The target was a BolA protein family transcriptional regulator from Gammaproteobacteria.

Target sequence: MTKDQIRDLIQAGLPNAQVDVRGDDGQHFEAVVICPDFAGKMPIAQHRMVYATLGDKMGRDIHALQLTTRAAP

Starting nanobody, numbered sequentially along the chain: QVQLVESGGGLVQAGGSLRLSCAASESTLSDYVVGWFRQAPGPEREFVATIFWDGSITYYRNSVKGRFTISRDNAKNTVYLQMNNMKPEDTAVYYCAADRRAGFGEPEDYKYWGQGTQVTVSS

Here is the predicted structure of the unmutated complex.
């Protein structure tokens, strides 16, 4: 998968989010997801919401994904 | 190692515009989150704007929102700050800063800093 495909999947599953993805080697990705829907949630719950947008592609088509999540900038 | 050089500072009349540039040597800026900060006479550097890796995330200090635009051209390895409708309160030394990690509006989020460029807005 490409970084743009990952960004688009996350954005589709979290319409209120701002998403940017880095992954110049096509194997190790980092994503920043800023979403008001994260407010009041622990970081592990926020990450689970992001992983849910990727479904089974996480682990199958996405080898490594490092997440940073925030409710606001 | 990242070395950042700001340019484009100077004197401008109130209501005018300037565009600042932040260029890197020896490193590819597309791997970095880049922020602009400013320091007027006083103790702290003030957050202005941040842009993430491909430019999909930007955010601004409230007082500059709608007047300033941060952008990046990764092919030219340069980040820009377009400053429109400038006010005397915008007078400061402007710094670009960069970090590989997701950095936000805190100066502590950024490892690498430029030397600064003076911006002066006269009334």
């Amino acid at each position: 998968m490409t970084k743009d495909q990952i960004r688009d999947l996350i954005q589709a599953g979290l319409p209120n989010a701002q998403v940017d993805v880095r992954g110049d080697d096509g194997q190790h990705f980092e994503a920043v997801v800023i979403c008001p829907d994260f407010a009041g949630k622990m970081p592990i719950a926020q990450h689970r919401m992001v992983y849910a947008t990727l479904g089974d592609k996480m682990g199958r088509d996405i080898h490594a994904l490092q997440l940073t999540t925030r409710a606001a900038p | 190692q990242v070395q950042l050089v700001e340019s484009g500072g100077g004197l401008v009349q109130a209501g005018g515009s300037l565009r600042l540039s932040c260029a890197a040597s020896e490193s590819t800026l597309s791997d970095y989150v880049v922020g602009w900060f400013r320091q007027a006479p006083g103790p702290e550097r003030e957050f202005v704007a941040t842009i993430f890796w491909d430019g999909s995330i930007t955010y601004y200090r409230n007082s500059v929102k709608g007047r300033f635009t941060i952008s990046r051209d990764n092919a030219k390895n340069t980040v820009y700050l377009q400053m429109n409708n400038m006010k005397p309160e915008d007078t400061a030394v402007y710094y670009c800063a960069a970090d590989r990690r997701a950095g936000f509006g805190e100066p502590e989020d950024y490892k690498y800093w430029g030397q600064g460029t003076q911006v002066t807005v006269s009334s």

All structures and binding effects described here were computed rather than measured.

## Trial 1: W53M and D54R

Introducing W53M and D54R into the binder's CDR2 was predicted to weaken binding greatly. Trp53 had lain against target Asp20, Val21, Arg22, Glu30 and Val32, while Asp54 had formed a salt bridge with target Arg7. The variant could not be placed reliably. Losing the broad ring and bringing a positive charge near Arg7 were both plausible causes.

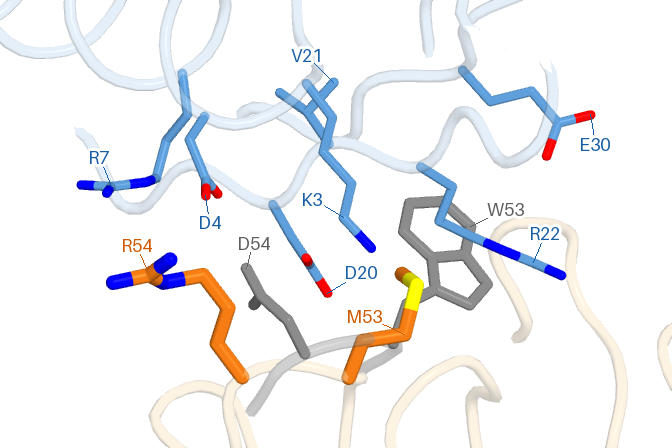
W53M and D54R near target Arg7, Asp20 and Arg22, with old side chains gray, new ones orange and target residues blue. Here and below, any dashes link polar atoms that lie close in one sampled model; some don't hold up in repeat predictions, and the text doesn't count them.

## Trial 2: A102P

With A102P in CDR3, the predicted hold on the target was tighter. Alanine had touched only target Thr68, whereas proline also reached Glu30 and Val32. Its ring probably covered more of this strand surface and may have stiffened the loop. A102P entered the parent sequence.

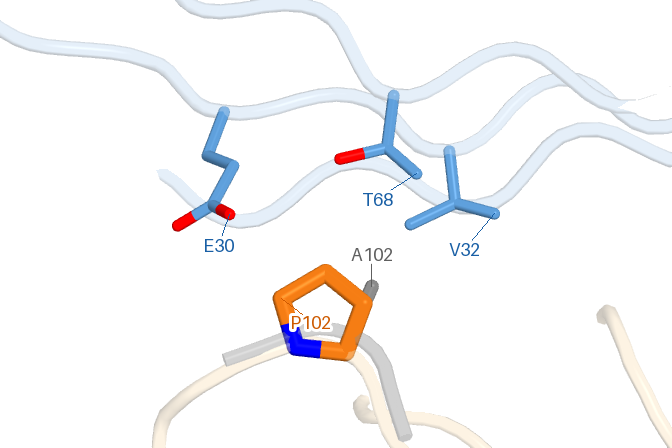
A102P with target Glu30, Val32 and Thr68.

## Trial 3: I57F and R100T

When I57F and R100T were made, modelled recognition of the target deteriorated. Ile57 in CDR2 had rested on target Gln18, Val19, Asp20, Val32 and Ile34, and Arg100 in CDR3 had formed a salt bridge with target Asp24. No dependable pose emerged to show whether the bulkier ring or the lost charge mattered more.

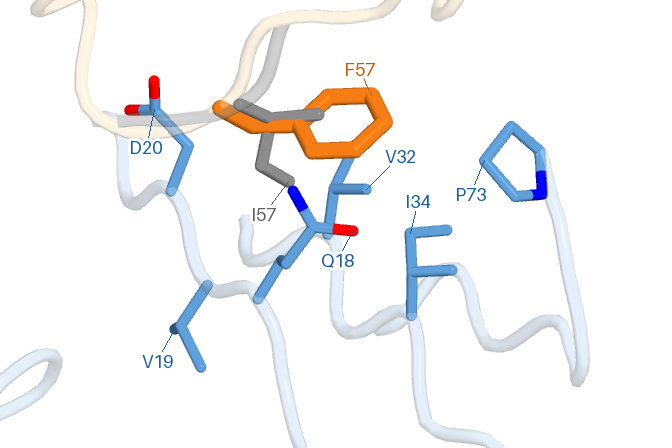
I57F with target Gln18, Val19, Asp20, Val32 and Ile34.

## Trial 4: I57T and F104M

Introducing I57T and F104M sharply weakened predicted binding and left the binder's position uncertain. Threonine offered less nonpolar surface to the strands beneath Ile57, and methionine replaced a CDR3 ring that had lain against target Arg70 and Pro73. Either could have contributed.

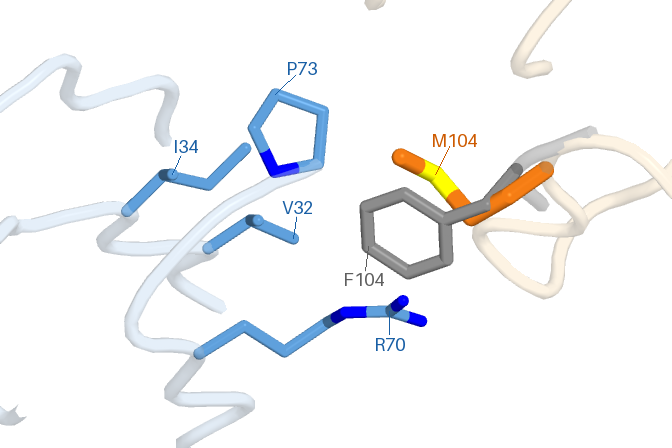
F104M, laid onto the earlier design's pose, with target Ile34, Arg70 and Pro73.

## Trial 5: F104Q

With F104Q alone, the predicted hold was much looser. No convincing pose was found, but a flexible, polar amide was probably a poor replacement for a flat ring against target Pro73 and the long side chain of Arg70.

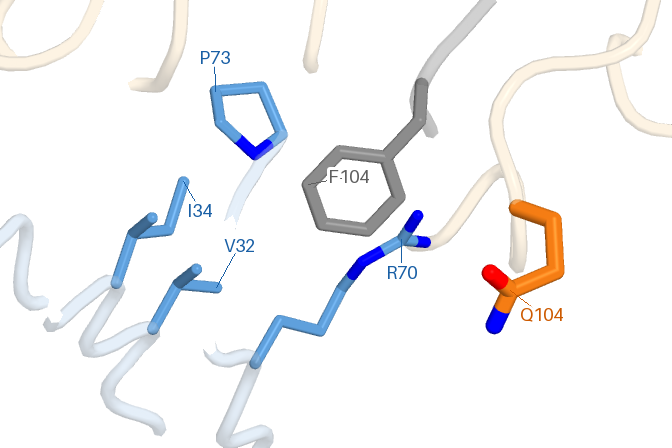
F104Q, laid onto the earlier design's pose, with target Ile34, Arg70 and Pro73.

## Trial 6: F104Y

When F104Y was made, recognition was expected to deteriorate. Tyrosine kept the contact with target Arg70 but lost the one with Pro73. An aromatic ring alone was apparently insufficient, perhaps because the added hydroxyl shifted its seating.

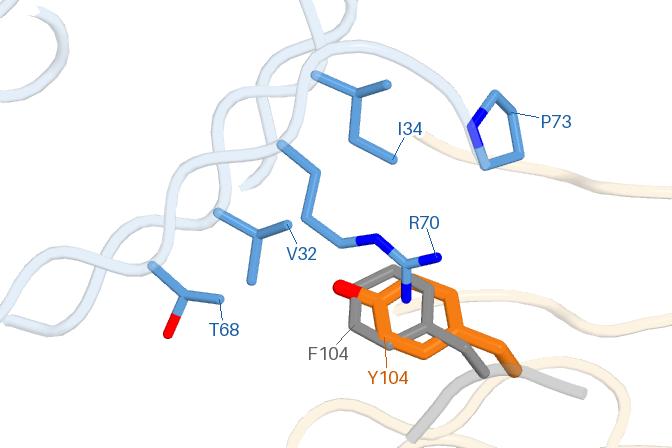
F104Y with target Ile34, Arg70 and Pro73.

## Trial 7: D54Y

Introducing D54Y left predicted binding about the same. Aspartate had paired with target Arg7 but also sat near the like charges of Asp4 and Asp20. Tyrosine gave up both the attraction and the repulsion, leaned on target Lys3 and Arg22, and kept the backbone hydrogen bond to Asp20. Binder Gly55 and Ser56 lost theirs, so gains and losses may have cancelled. The parent sequence kept Asp54.

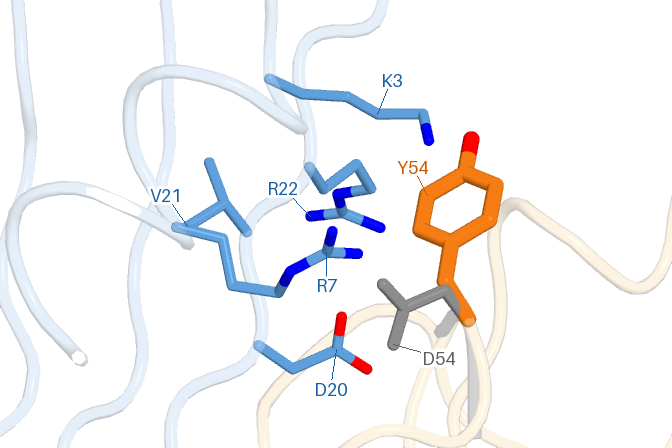
D54Y with target Lys3, Arg7, Asp20 and Arg22.

## Trial 8: W53R

With W53R, the modelled hold was far looser, and the binder found no reliable placement. Arginine probably could not reproduce tryptophan's broad cover of target Val21, Val32 and their neighbours, and its charge may have been unwelcome beside target Arg22.

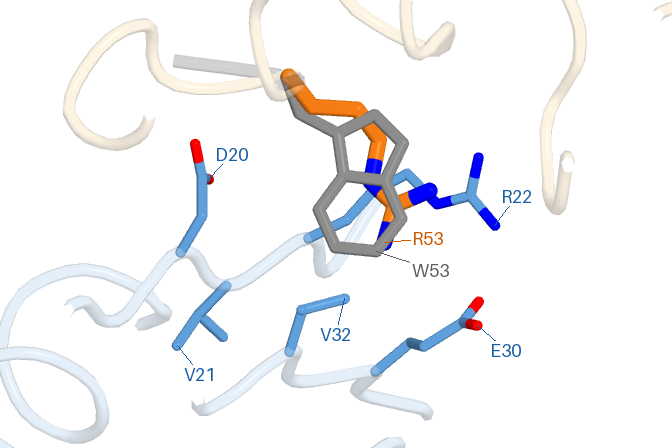
W53R, laid onto the earlier design's pose, with target Asp20, Val21, Arg22, Glu30 and Val32.

## Trial 9: D31E and D54I

When D31E and D54I were made, predicted recognition improved. In CDR1, the longer Glu31 kept its backbone bond to target Arg22, settled against Arg22 and Asp24, and reached far enough to hydrogen-bond to the backbone of Gly23 and Asp24. Ile54 traded the salt bridge for packing against Lys3 and Arg7 in the target helix, removing a charge from beside Asp4 and Asp20.

Nearby, binder Ser56 gained hydrogen bonds to target Val19 and Asp20, and Ile57 gained one to Asp20. Neither substitution could be credited alone, and both joined the parent sequence.

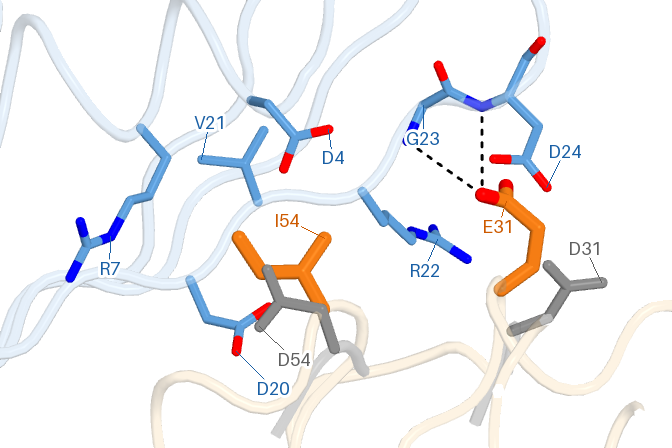
D31E and D54I with target Arg7, Asp20, Arg22, Gly23 and Asp24.

## Trial 10: F52Y and Y59N

Introducing F52Y and Y59N into CDR2 weakened predicted binding greatly. Tyr52 met target Asp20 and Val32 just as phenylalanine had, while the shorter Asn59 only grazed Pro73, which Tyr59 had covered. That loss was the visible difference, although a cost from the new hydroxyl at 52 could not be excluded.

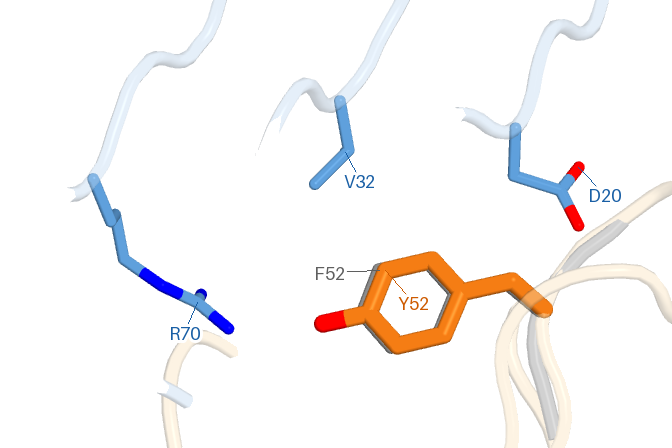
F52Y with target Asp20, Val32 and Arg70.

## Trial 11: S56T

With S56T, the predicted hold was tighter. Threonine preserved serine's hydrogen bonds to target Asp20 and the Val19 backbone, and added contact with Arg7, presumably through its extra methyl group. Binder Ile54 now also touched target Asp4 and Val21. Glu31 exchanged its backbone bond to target Arg22 for a salt bridge, while Arg100 lost its direct contacts with that residue. S56T was carried into the parent sequence.

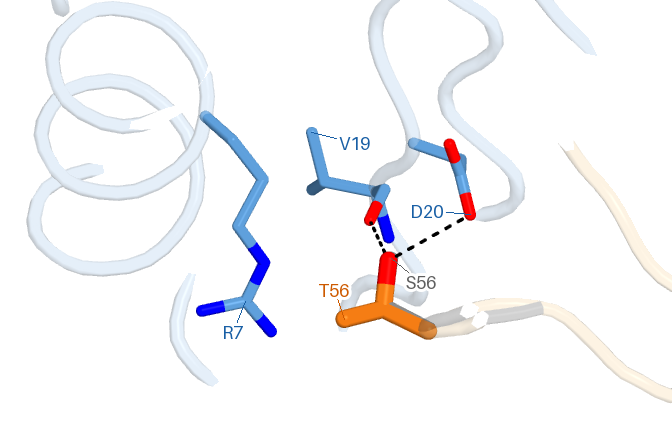
S56T with target Arg7, Val19 and Asp20.

## Trial 12: D99E and P102A

When D99E and P102A were made, modelled recognition deteriorated sharply. Neither acidic side chain at binder position 99 touched the target consistently, while Ala102 only brushed the Glu30, Val32 and Thr68 patch that proline had covered. This agreed with trial 2, though D99E may have added to the loss by altering the loop.

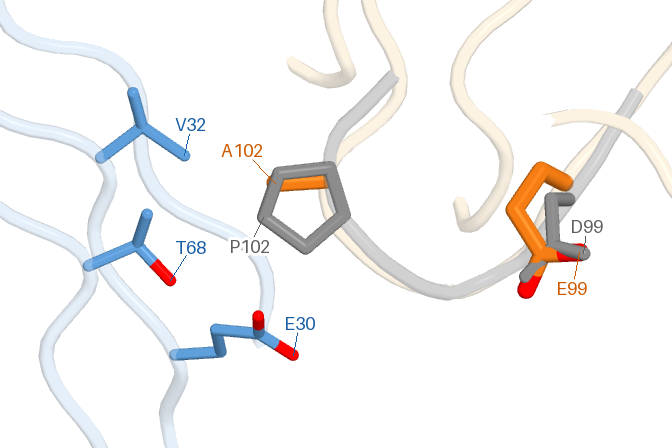
P102A and D99E with target Glu30, Val32 and Thr68.

## Trial 13: I54S

Introducing I54S was predicted to weaken binding. Serine added a hydrogen bond to target Asp20 but gave up isoleucine's contacts with Lys3, Asp4, Arg7 and Val21. Binder Ser30, Glu31 and Gly55 each lost a hydrogen bond too. Removing the negative charge thus seemed only part of what suited position 54, with nonpolar bulk also mattering.

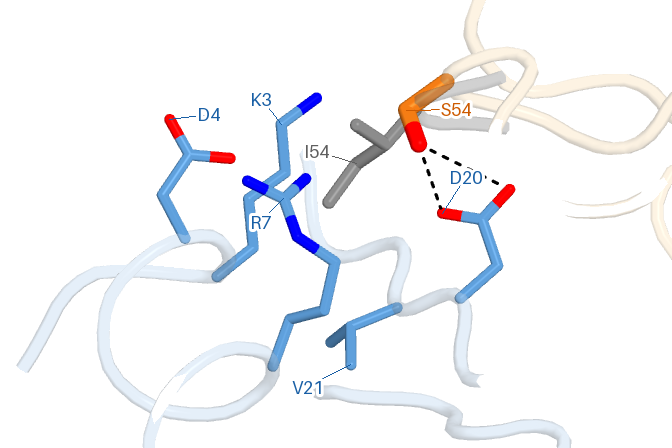
I54S with target Lys3, Asp4, Arg7, Asp20 and Val21.

## Trial 14: R100S

With R100S, the expected hold was looser. Serine removed a positive charge from near target Arg22 and made a backbone hydrogen bond to it, but binder Glu31 swapped its salt bridge with Arg22 for a backbone bond. Arg100 may have helped indirectly, though the contacts did not clearly explain the result.

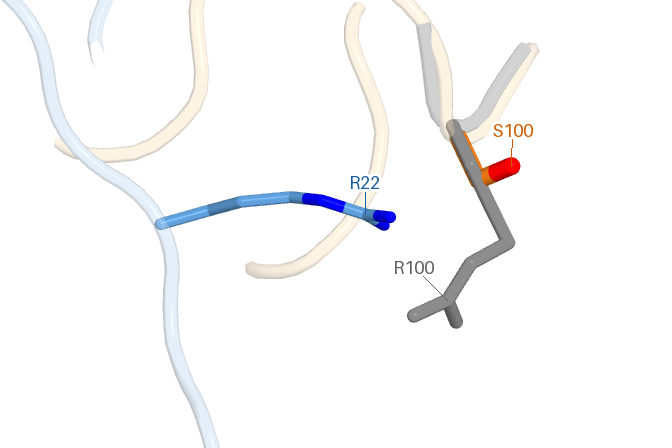
R100S with target Arg22.

## Trial 15: S30R and F104Y

When S30R and F104Y were made, predicted recognition deteriorated greatly. In CDR1, Arg30 replaced serine's hydrogen bond to target Asp24 with a salt bridge and packing. Tyr104 kept target Arg70 but lost Ile34 and Pro73, echoing trial 6. Binder Glu31 also lost its salt bridge, and Ile54 its contacts with target Asp4 and Val21. The new charge pair did not compensate, and its own effect remained unknown.

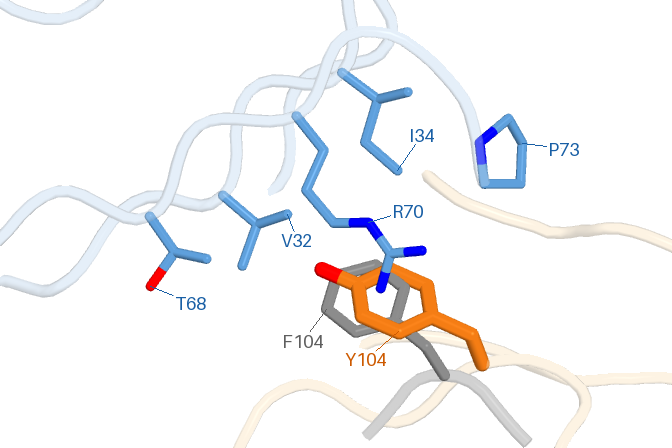
F104Y with target Ile34, Arg70 and Pro73.

## Trial 16: F104M

Introducing F104M alone weakened predicted binding. Methionine still touched target Pro73 but no longer Ile34 or Arg70. Although nonpolar, its narrow chain apparently could not span the patch as phenylalanine had.

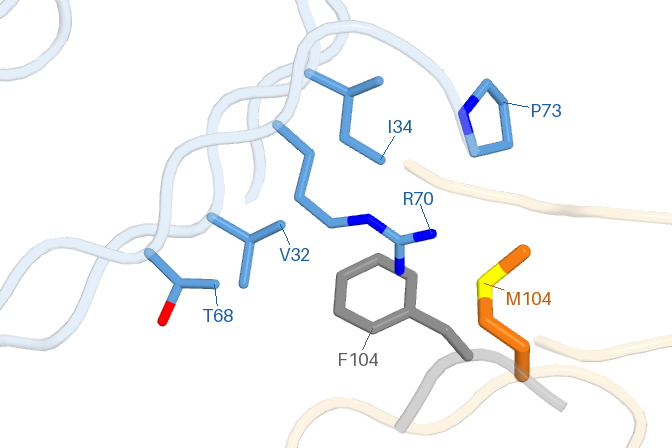
F104M with target Ile34, Arg70 and Pro73.

## Trial 17: R100S and G103A

With R100S and G103A, the modelled hold was looser. Ser100 again made a backbone bond to target Arg22, and neither glycine nor alanine at 103 engaged the target steadily. Binder Ile54 lost contact with target Asp4 and Val21. R100S had been unfavorable alone, and G103A offered no evident rescue.

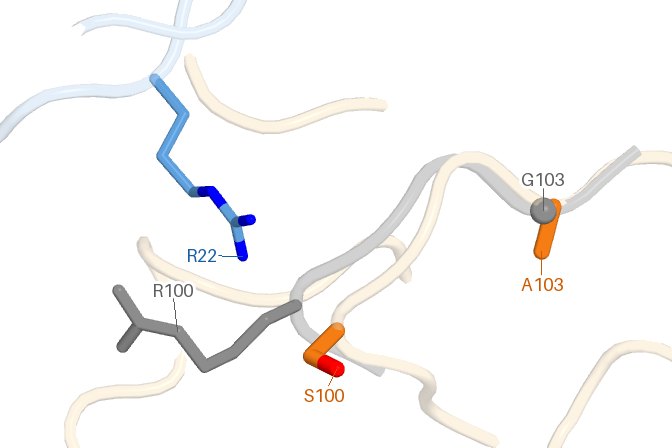
R100S and G103A with target Arg22.

## The resulting design

The best design carried D31E, D54I, S56T and A102P. Its predicted binding was far better than that of the starting nanobody, with moderate confidence in the modelled interface.

Final sequence: QVQLVESGGGLVQAGGSLRLSCAASESTLSEYVVGWFRQAPGPEREFVATIFWIGTITYYRNSVKGRFTISRDNAKNTVYLQMNNMKPEDTAVYYCAADRRPGFGEPEDYKYWGQGTQVTVSS

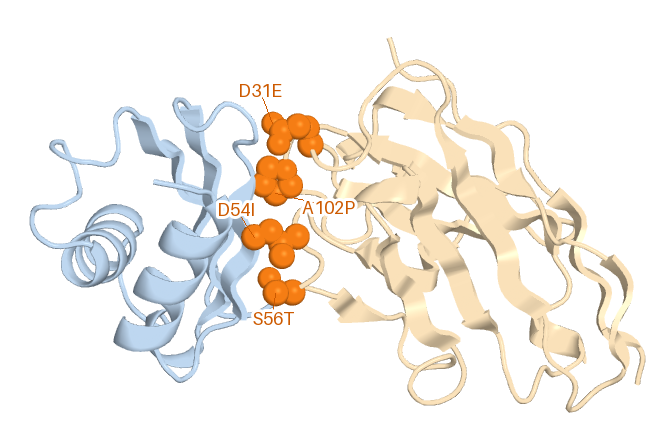
The whole final complex, with the target pale blue, the binder pale orange and side chains that differ from the start as orange spheres.

## What the predictions favored

The predictions favored a CDR2 anchored on target Asp20 by backbone hydrogen bonds from binder residues 53 to 57. Within that loop they preferred tryptophan at 53 across the target strands, branched nonpolar isoleucine at 54 against the helix, and threonine at 56 to combine hydrogen bonding with contact to target Arg7. Phe52, Ile57 and Tyr59 extended the nonpolar cover, but were changed only in paired substitutions, so their individual importance was less certain.

In CDR3, the models favored proline at 102 over target Glu30, Val32 and Thr68, and phenylalanine at 104 across Ile34, Arg70 and Pro73. In CDR1, glutamate at 31 reached target Arg22 and the adjoining loop, although it was never tested alone.

The predictions argued against arginine at 53, serine at 54 or 100, and glutamine, tyrosine or methionine at 104. Despite the target's many charged residues, a new hydrogen bond or salt bridge did not make up for lost packing in the variants that traded one for the other.